# Substitutions in a minibinder against hydroxymyristoyl-ACP dehydratase

The target was hydroxymyristoyl-ACP dehydratase from Erwiniaceae.

Target sequence: MKPINPLVVATTSEKVVLILEVDGQLPWFDGHFPIQPILPAVAQIDWVMHYAMHYLTVGYQFSSLVQVKFQKPLLPDTRVQLSLHWHVDSHLLTFHFEHYRQQDEAERQSISQGKIRLCPIG

Starting binder: DDDDDDEKILEMQKQAMVRYFKKNDLKELYPFLEEFMKAKNQKEMEKELVKIIKYAKKNGISFFFN

Predicted complex (target, then binder):
Amino acid sequence: MKPINPLVVATTSEKVVLILEVDGQLPWFDGHFPIQPILPAVAQIDWVMHYAMHYLTVGYQFSSLVQVKFQKPLLPDTRVQLSLHWHVDSHLLTFHFEHYRQQDEAERQSISQGKIRLCPIG
Amino acid sequence: DDDDDDEKILEMQKQAMVRYFKKNDLKELYPFLEEFMKAKNQKEMEKELVKIIKYAKKNGISFFFN
Repeated sequence: MKPINPLVVATTSEKVVLILEVDGQLPWFDGHFPIQPILPAVAQIDWVMHYAMHYLTVGYQFSSLVQVKFQKPLLPDTRVQLSLHWHVDSHLLTFHFEHYRQQDEAERQSISQGKIRLCPIG
Repeated sequence: DDDDDDEKILEMQKQAMVRYFKKNDLKELYPFLEEFMKAKNQKEMEKELVKIIKYAKKNGISFFFN
């Protein structure tokens, strides 16, 4: 019913970095036998909009997607990092889902990334 | 290299969408799901996602987050 309560690692007026504990009991993963359950693309975008509207883009709503790439599956029972950057002048929200690891970023654990064009509500 | 991974990821996303739509009885979105299943690459998938999200938002259909 409610989204995951994130650990907020960093926040500014234009950027937020969140750590999400993706619970495999969430409805998105229910009934996935024998196929490997993953968070579907529509849900990933919905999660991005949820957190963006809470932290960064109050008063703006989804308009379109720009150059979105899904590179790896977002798996249940994992920890993921969501990085958001609100580009006020262009009304573009950059997002990046990646698997959270204690290793350096050189190993590239990117799940999905891209930009969402927003427009004012109303 | 990335081409092979793209096809695998595209298929996984299609299967996840079908299961989610059917599990949650999102019948109003089935025509959009049919078009989504025809996507041959990630650019086409992106376009179909926009259509799905816009329709759902306009018609009050929730994907758990609003």

All structures and binding outcomes below were predicted by computation rather than measured.

## Candidate 1

The starting binder, the first parent, received Met12→Asp, Leu49→Tyr and Phe65→Leu. Met12 in helix 1 had touched target Ile38 and Pro73; Leu49 in helix 3, target Ala41, Val42, Leu65 and Phe70; and Phe65 in the terminal loop, target Pro3.

Predicted affinity fell sharply, and the parent was kept. Asp12 and Leu65 largely left the target, while Tyr49 gained contacts, including backbone hydrogen bonds. Lost hydrophobic packing or crowding by the tyrosine may have outweighed those gains.

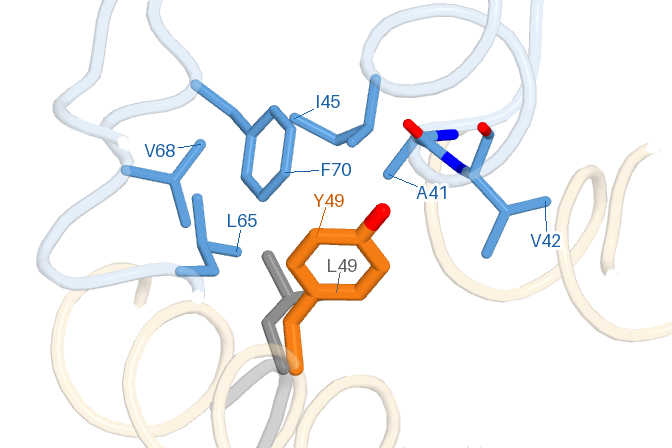
Leu49→Tyr near target Ala41, Val42, Leu65 and Phe70, with the old side chain gray (overlaid on the new pose), the new one orange and target residues blue. Dashes in these pictures mark polar contacts in a single prediction; the text goes by what most predictions agree on, which may be fewer bonds.

## Candidate 2

Arg19→His changed a helix 1 residue that grazed the target loop around Asp30. Glu46→Val removed helix 3 hydrogen bonds to the backbone of target Gln67 and Val68.

Predicted affinity held steady, leaving the parent in place. His19 hydrogen-bonded to the target Asp30 backbone, and Val46 packed against target Leu65 and Val68, possibly offsetting the lost bonds.

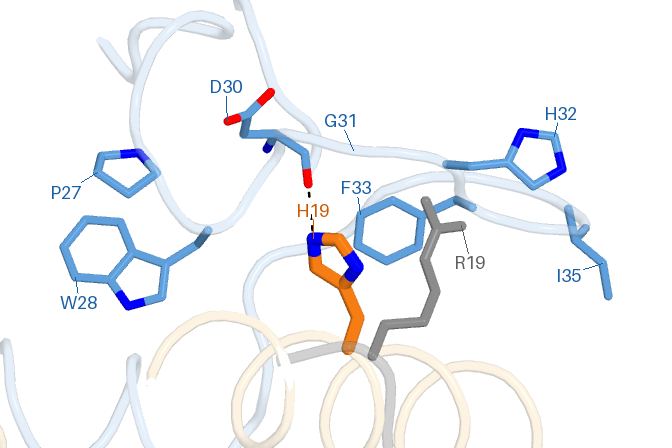
Arg19→His beside target Asp30, Gly31 and Phe33.

## Candidate 3

Glu46→Gln was paired with Lys54→Arg, both in helix 3. Glu46 had bonded to the backbone of target Gln67 and Val68, and Lys54 to that of target Ser63.

The candidate was a comparable predicted binder and was not adopted. Gln46 bonded to the backbone of target Leu65 and Val68, and Arg54 kept the lysine's bond, so these conservative substitutions apparently did similar work.

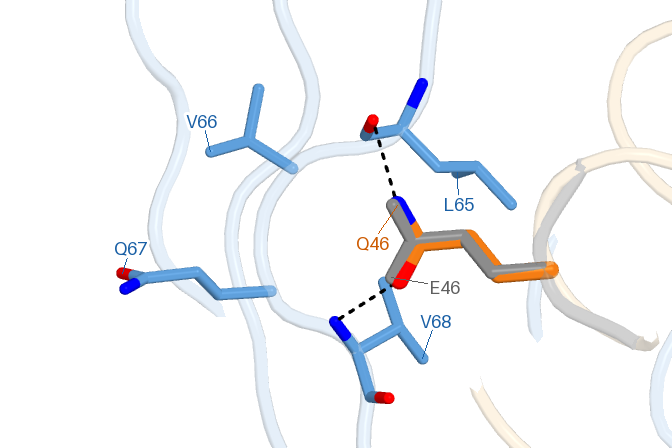
Glu46→Gln along target Leu65 to Val68.

## Candidate 4

This candidate combined Met17→Arg, Arg19→Glu and Ile53→Asn. Met17 in helix 1 had rested on target Pro40 and Val42, Arg19 near target Asp30, and Ile53 in helix 3 on target Ile45 and Phe62.

It was a far poorer predicted binder and was discarded. No reliable bound arrangement emerged. Making two hydrophobic contact residues polar was a plausible cause, although their effects could not be separated from the charge reversal.

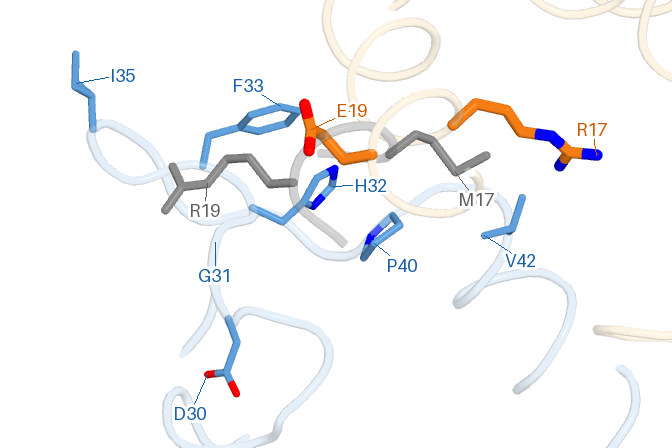
Arg19→Glu and Met17→Arg with target Asp30 to Phe33, Ile35, Pro40 and Val42.

## Candidate 5

Val50→Thr and Lys57→Gln in helix 3 accompanied Phe64→His in the loop. Val50 had touched target Phe62, Ser64 and Leu65; Lys57, target Gln61; and Phe64, target Trp28.

Predicted affinity rose, and this candidate became the parent. Thr50 and Gln57 hydrogen-bonded to the backbone of target Leu65 and Phe62, respectively, and His64 to target Asp46. Supplying partners for exposed polar groups probably helped, but no substitution could be credited alone.

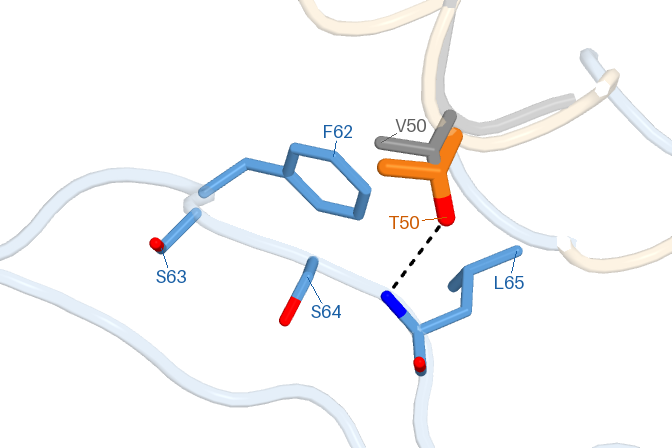
Val50→Thr against target Phe62 to Leu65.

## Candidate 6

Tyr20→Phe and Phe65→Gln came next. Tyr20 in helix 1 had contacted target Trp28, Pro40 and Val42, while Phe65 lay on target Met1 to Pro3 and Leu26 to Trp28.

The result was a better predicted binder, and both substitutions were carried forward. Phe20 kept the same partners without a hydroxyl, perhaps suiting this nonpolar patch. Gln65 traded its packing for a backbone-to-backbone hydrogen bond with target Met1, and binder Arg19 gained a salt bridge to target Asp30. The source of the improvement remained uncertain.

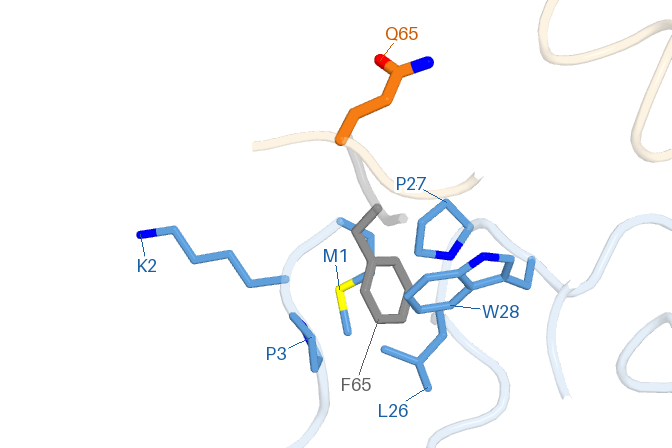
Phe65→Gln near target Met1 to Pro3 and Leu26 to Trp28.

## Candidate 7

Met17→Leu, Glu46→Tyr and Leu49→Trp altered residues that had touched, respectively, target Pro40 and Val42, the target segment Leu65 to Val68, and the target patch around Ala41 and Phe70.

A large fall in predicted affinity ruled the candidate out. Leu17 only grazed target Val42, and Tyr46 retained just target Val68. Trp49 kept all of the leucine's partners, but its bulk may have disturbed the surrounding fit.

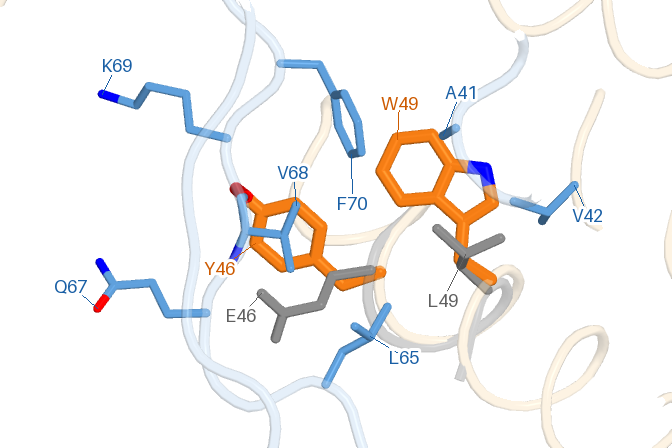
Leu49→Trp and Glu46→Tyr with target Ala41, Val42, Leu65 and Gln67 to Phe70.

## Candidate 8

The substitutions were Met12→Glu, Arg19→Val and Lys54→Asn. Met12 had touched target Gln36, Ile38 and Pro73; Arg19 had salt-bridged to target Asp30; and Lys54 had lain against target Phe62 and Ser63.

Predicted affinity changed little, and the parent stayed. Glu12 made only faint contact, Val19 packed on target Gly31 to Phe33, and Asn54 bonded to the target Ser63 backbone. The methionine packing and salt bridge thus seemed replaceable.

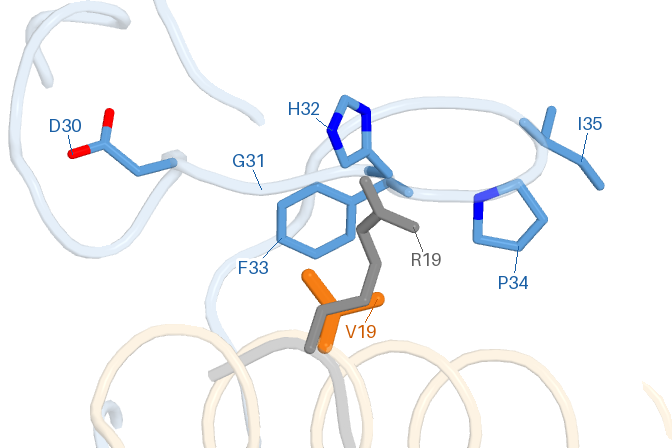
Arg19→Val beside target Asp30 to Ile35.

## Candidate 9

Phe21→Asn, Lys54→Ala and His64→Asn were combined. Phe21 in helix 1 had just reached target Val42, Lys54 had touched target Phe62 and Ser63, and His64 had engaged target Trp28 and Asp46.

This poorer predicted binder was set aside. Asn21 lost contact, Ala54 kept little, and Asn64 turned to target Met1. The losses may have added up, or Phe21 may have supported the binder's own fold.

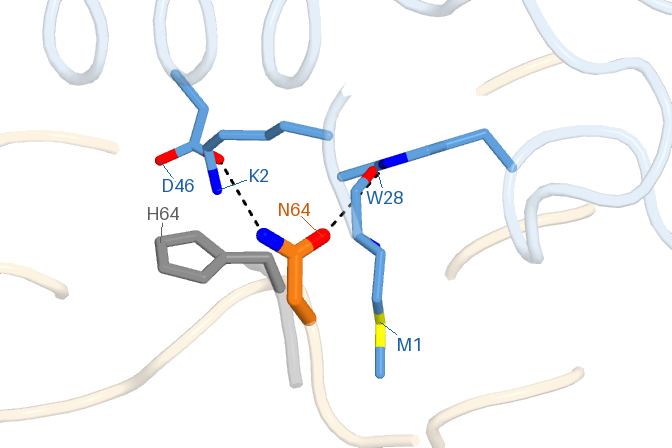
His64→Asn among target Met1, Lys2, Trp28 and Asp46.

## Candidate 10

Helix 3 received Gln42→Asn, Glu46→Ala and Gln57→Arg. The original residues had hydrogen-bonded to the target backbone at Phe70, at Gln67 and Val68, and at Phe62, respectively.

Predicted affinity stayed level, so the parent was retained. Asn42 preserved its bond, whereas Ala46 and Arg57 only packed, on target Leu65 and Phe62. The bonds from binder positions 46 and 57 therefore appeared dispensable.

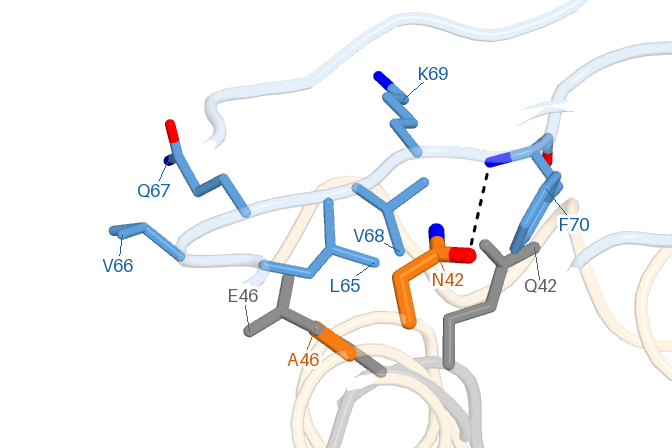
Glu46→Ala and Gln42→Asn along target Leu65 to Phe70.

## Candidate 11

Phe20→Leu replaced a ring that touched target Trp28, Pro40 and Val42, and His64→Met removed the hydrogen-bond partner of target Asp46.

The candidate matched the parent as a predicted binder without displacing it. Leu20 kept target Trp28 and Pro40, while Met64 packed on target Met1, Pro27 and Trp28, which may have compensated for the lost bond.

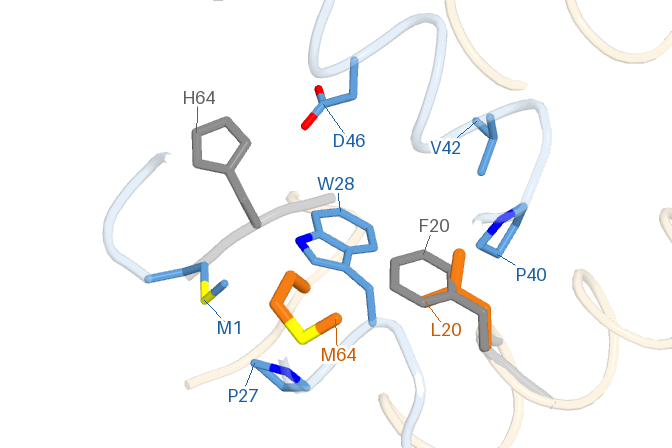
Phe20→Leu and His64→Met with target Met1, Pro27, Trp28, Pro40, Val42 and Asp46.

## Candidate 12

Glu46→Trp and Gln57→Leu replaced residues bonded to the target backbone, the first at Gln67 and Val68 and the second at Phe62.

No clear shift in predicted affinity followed, and the parent remained. Trp46 lay along target Leu65 to Val68, and Leu57 touched target Phe62. Position 46 seemed open enough to accept even a large ring.

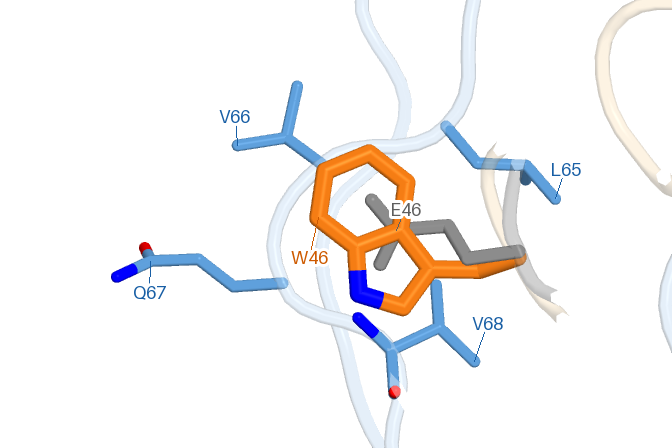
Glu46→Trp over target Leu65 to Val68.

## Candidate 13

This candidate carried Gln13→Met, Gln42→Pro and Glu46→Arg. Gln13 in helix 1 had bonded to the target backbone at Ala41, Gln42 at Phe70, and Glu46 at Gln67 and Val68.

Predicted affinity fell, and the substitutions were dropped. Met13 packed more widely but lost its hydrogen bond, Pro42 made no lasting contact, and Arg46 bonded to the target Leu65 backbone. Losing both glutamine bonds was a likely cost, and proline may also have distorted helix 3.

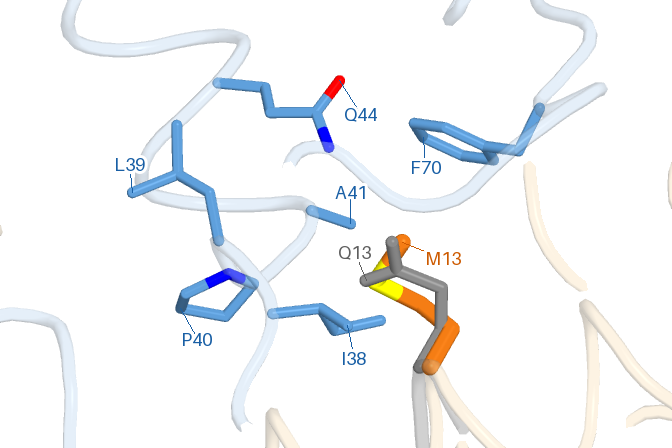
Gln13→Met near target Ile38 to Ala41, Gln44 and Phe70.

## Candidate 14

Gln42→Met, Leu49→Val and Lys54→Glu all lay in helix 3. Gln42 had bonded to target Phe70, Leu49 had packed on target Ala41, Val42, Leu65 and Phe70, and Lys54 had touched target Phe62 and Ser63.

The parent was kept, as predicted affinity fell steeply. Met42 lost the hydrogen bond, and Val49 no longer reached target Val42 or Leu65, although Glu54 bonded to the target Leu65 backbone. Valine was probably too short to fill this hydrophobic site.

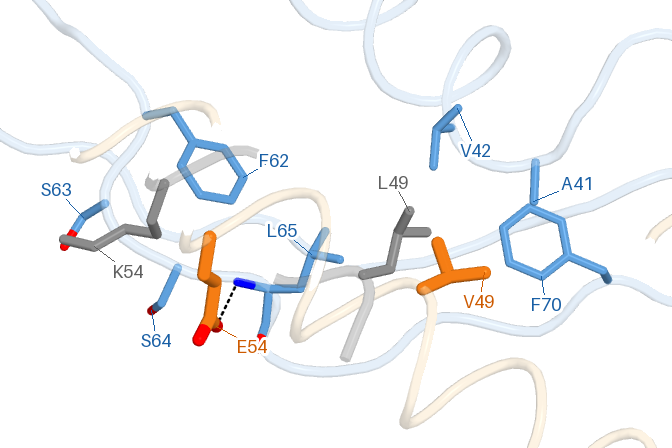
Leu49→Val and Lys54→Glu with target Ala41, Val42, Phe62 to Leu65 and Phe70.

## Candidate 15

Glu46→Ile and His64→Phe replaced residues that had hydrogen-bonded to the backbone of target Gln67 and Val68 and to target Asp46, respectively.

The pair gave a poorer predicted binder and was not kept. Ile46 packed on target Leu65, Val68 and Phe70, while Phe64 left target Trp28 and lay against target Met1, Lys2, Asp46 and Trp47. Since position 46 had tolerated valine, a nonpolar ring beside the acidic target Asp46 was the likelier cause.

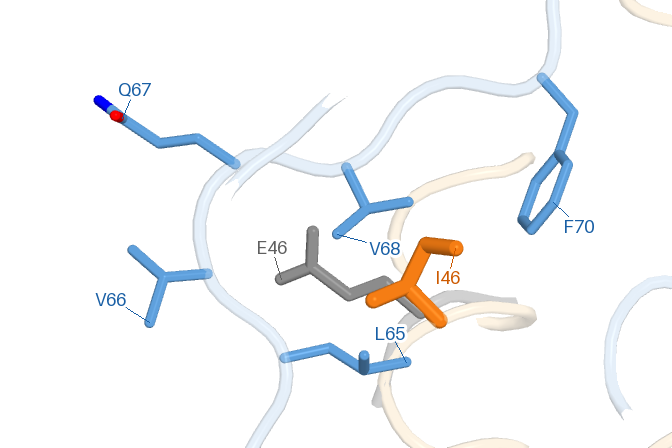
Glu46→Ile beside target Leu65 to Val68 and Phe70.

## Candidate 16

Lys23→Tyr, Met45→Phe and Phe63→Glu were introduced together. Lys23 in helix 1 had contacted target Pro27 and Asp30; Met45 in helix 3, target Phe70; and Phe63 in the loop, target Trp28, Val42 and Asp46.

Predicted affinity fell heavily, and the parent stood. Tyr23 lost a bond to the target Pro27 backbone, Phe45 added target Ala41, and Glu63 touched only target Trp28. Placing a carboxylate near nonpolar target Val42 and acidic target Asp46 may have been especially costly.

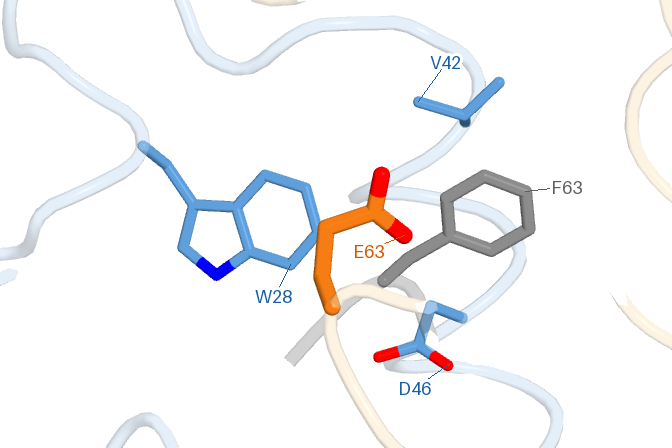
Phe63→Glu with target Trp28, Val42 and Asp46.

## Candidate 17

Leu49→Tyr was combined with Gln65→Val. Leu49 had occupied the patch formed by target Ala41, Val42, Leu65 and Phe70, and Gln65 had made a backbone bond with target Met1.

This was a much poorer predicted binder and was rejected. Tyr49 lost target Val42, and Val65 exchanged the bond for packing on target Trp28. Every candidate replacing Leu49 had fared badly, suggesting a strict size preference, although none changed it alone.

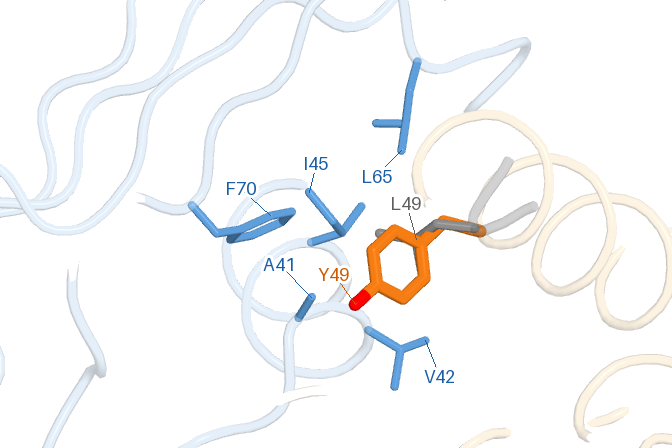
Leu49→Tyr among target Ala41, Val42, Ile45, Leu65 and Phe70.

## Candidate 18

Phe20→Leu accompanied Gln57→Asn. Phe20 had packed on target Trp28, Pro40 and Val42, while Gln57 had touched target Gln61 and bonded to the target Phe62 backbone.

Predicted affinity was essentially unchanged, and the parent was retained. Leu20 again kept target Trp28 and Pro40, and Asn57 only brushed target Phe62. Both positions apparently tolerated smaller side chains.

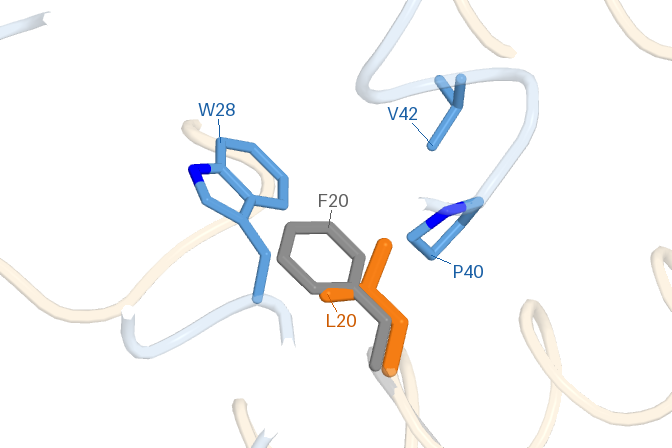
Phe20→Leu against target Trp28, Pro40 and Val42.

## The best design and the target's preferences

Candidate 6 was the best design, a better predicted binder than the start with a confidently modelled interface. It carried Tyr20→Phe, Val50→Thr, Lys57→Gln, Phe64→His and Phe65→Gln.

Final binder: DDDDDDEKILEMQKQAMVRFFKKNDLKELYPFLEEFMKAKNQKEMEKELTKIIKYAQKNGISFHQN

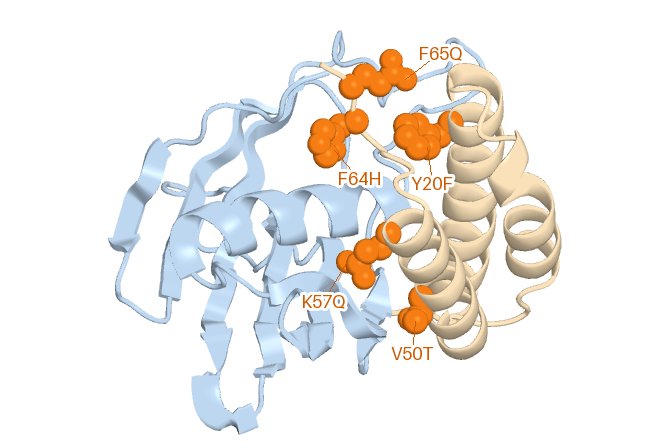
The final complex, with the target pale blue, the binder pale orange and side chains differing from the start as orange spheres.

The predictions favored a hydrophobic center, although each preference was inferred from combined substitutions. Binder Leu49 suited target Ala41, Val42, Leu65 and Phe70, supported nearby by binder Met17, Met45, Ile53 and Phe63. Position 20 accepted phenylalanine or leucine against target Trp28 and Pro40.

Around that center, the predictions favored neutral polar side chains that reached the target backbone: Gln13 to target Ala41, Gln42 or Asn42 to target Phe70, and Thr50 to target Leu65. In the binder's loop, histidine or methionine suited position 64, and glutamine position 65. Positions 12, 19, 46, 54 and 57 each tolerated some variation.

The predictions argued against large rings or valine at position 49, charged or polar replacements at 17, 53 and 63, and proline at 42. Extra contacts alone did not ensure higher predicted affinity.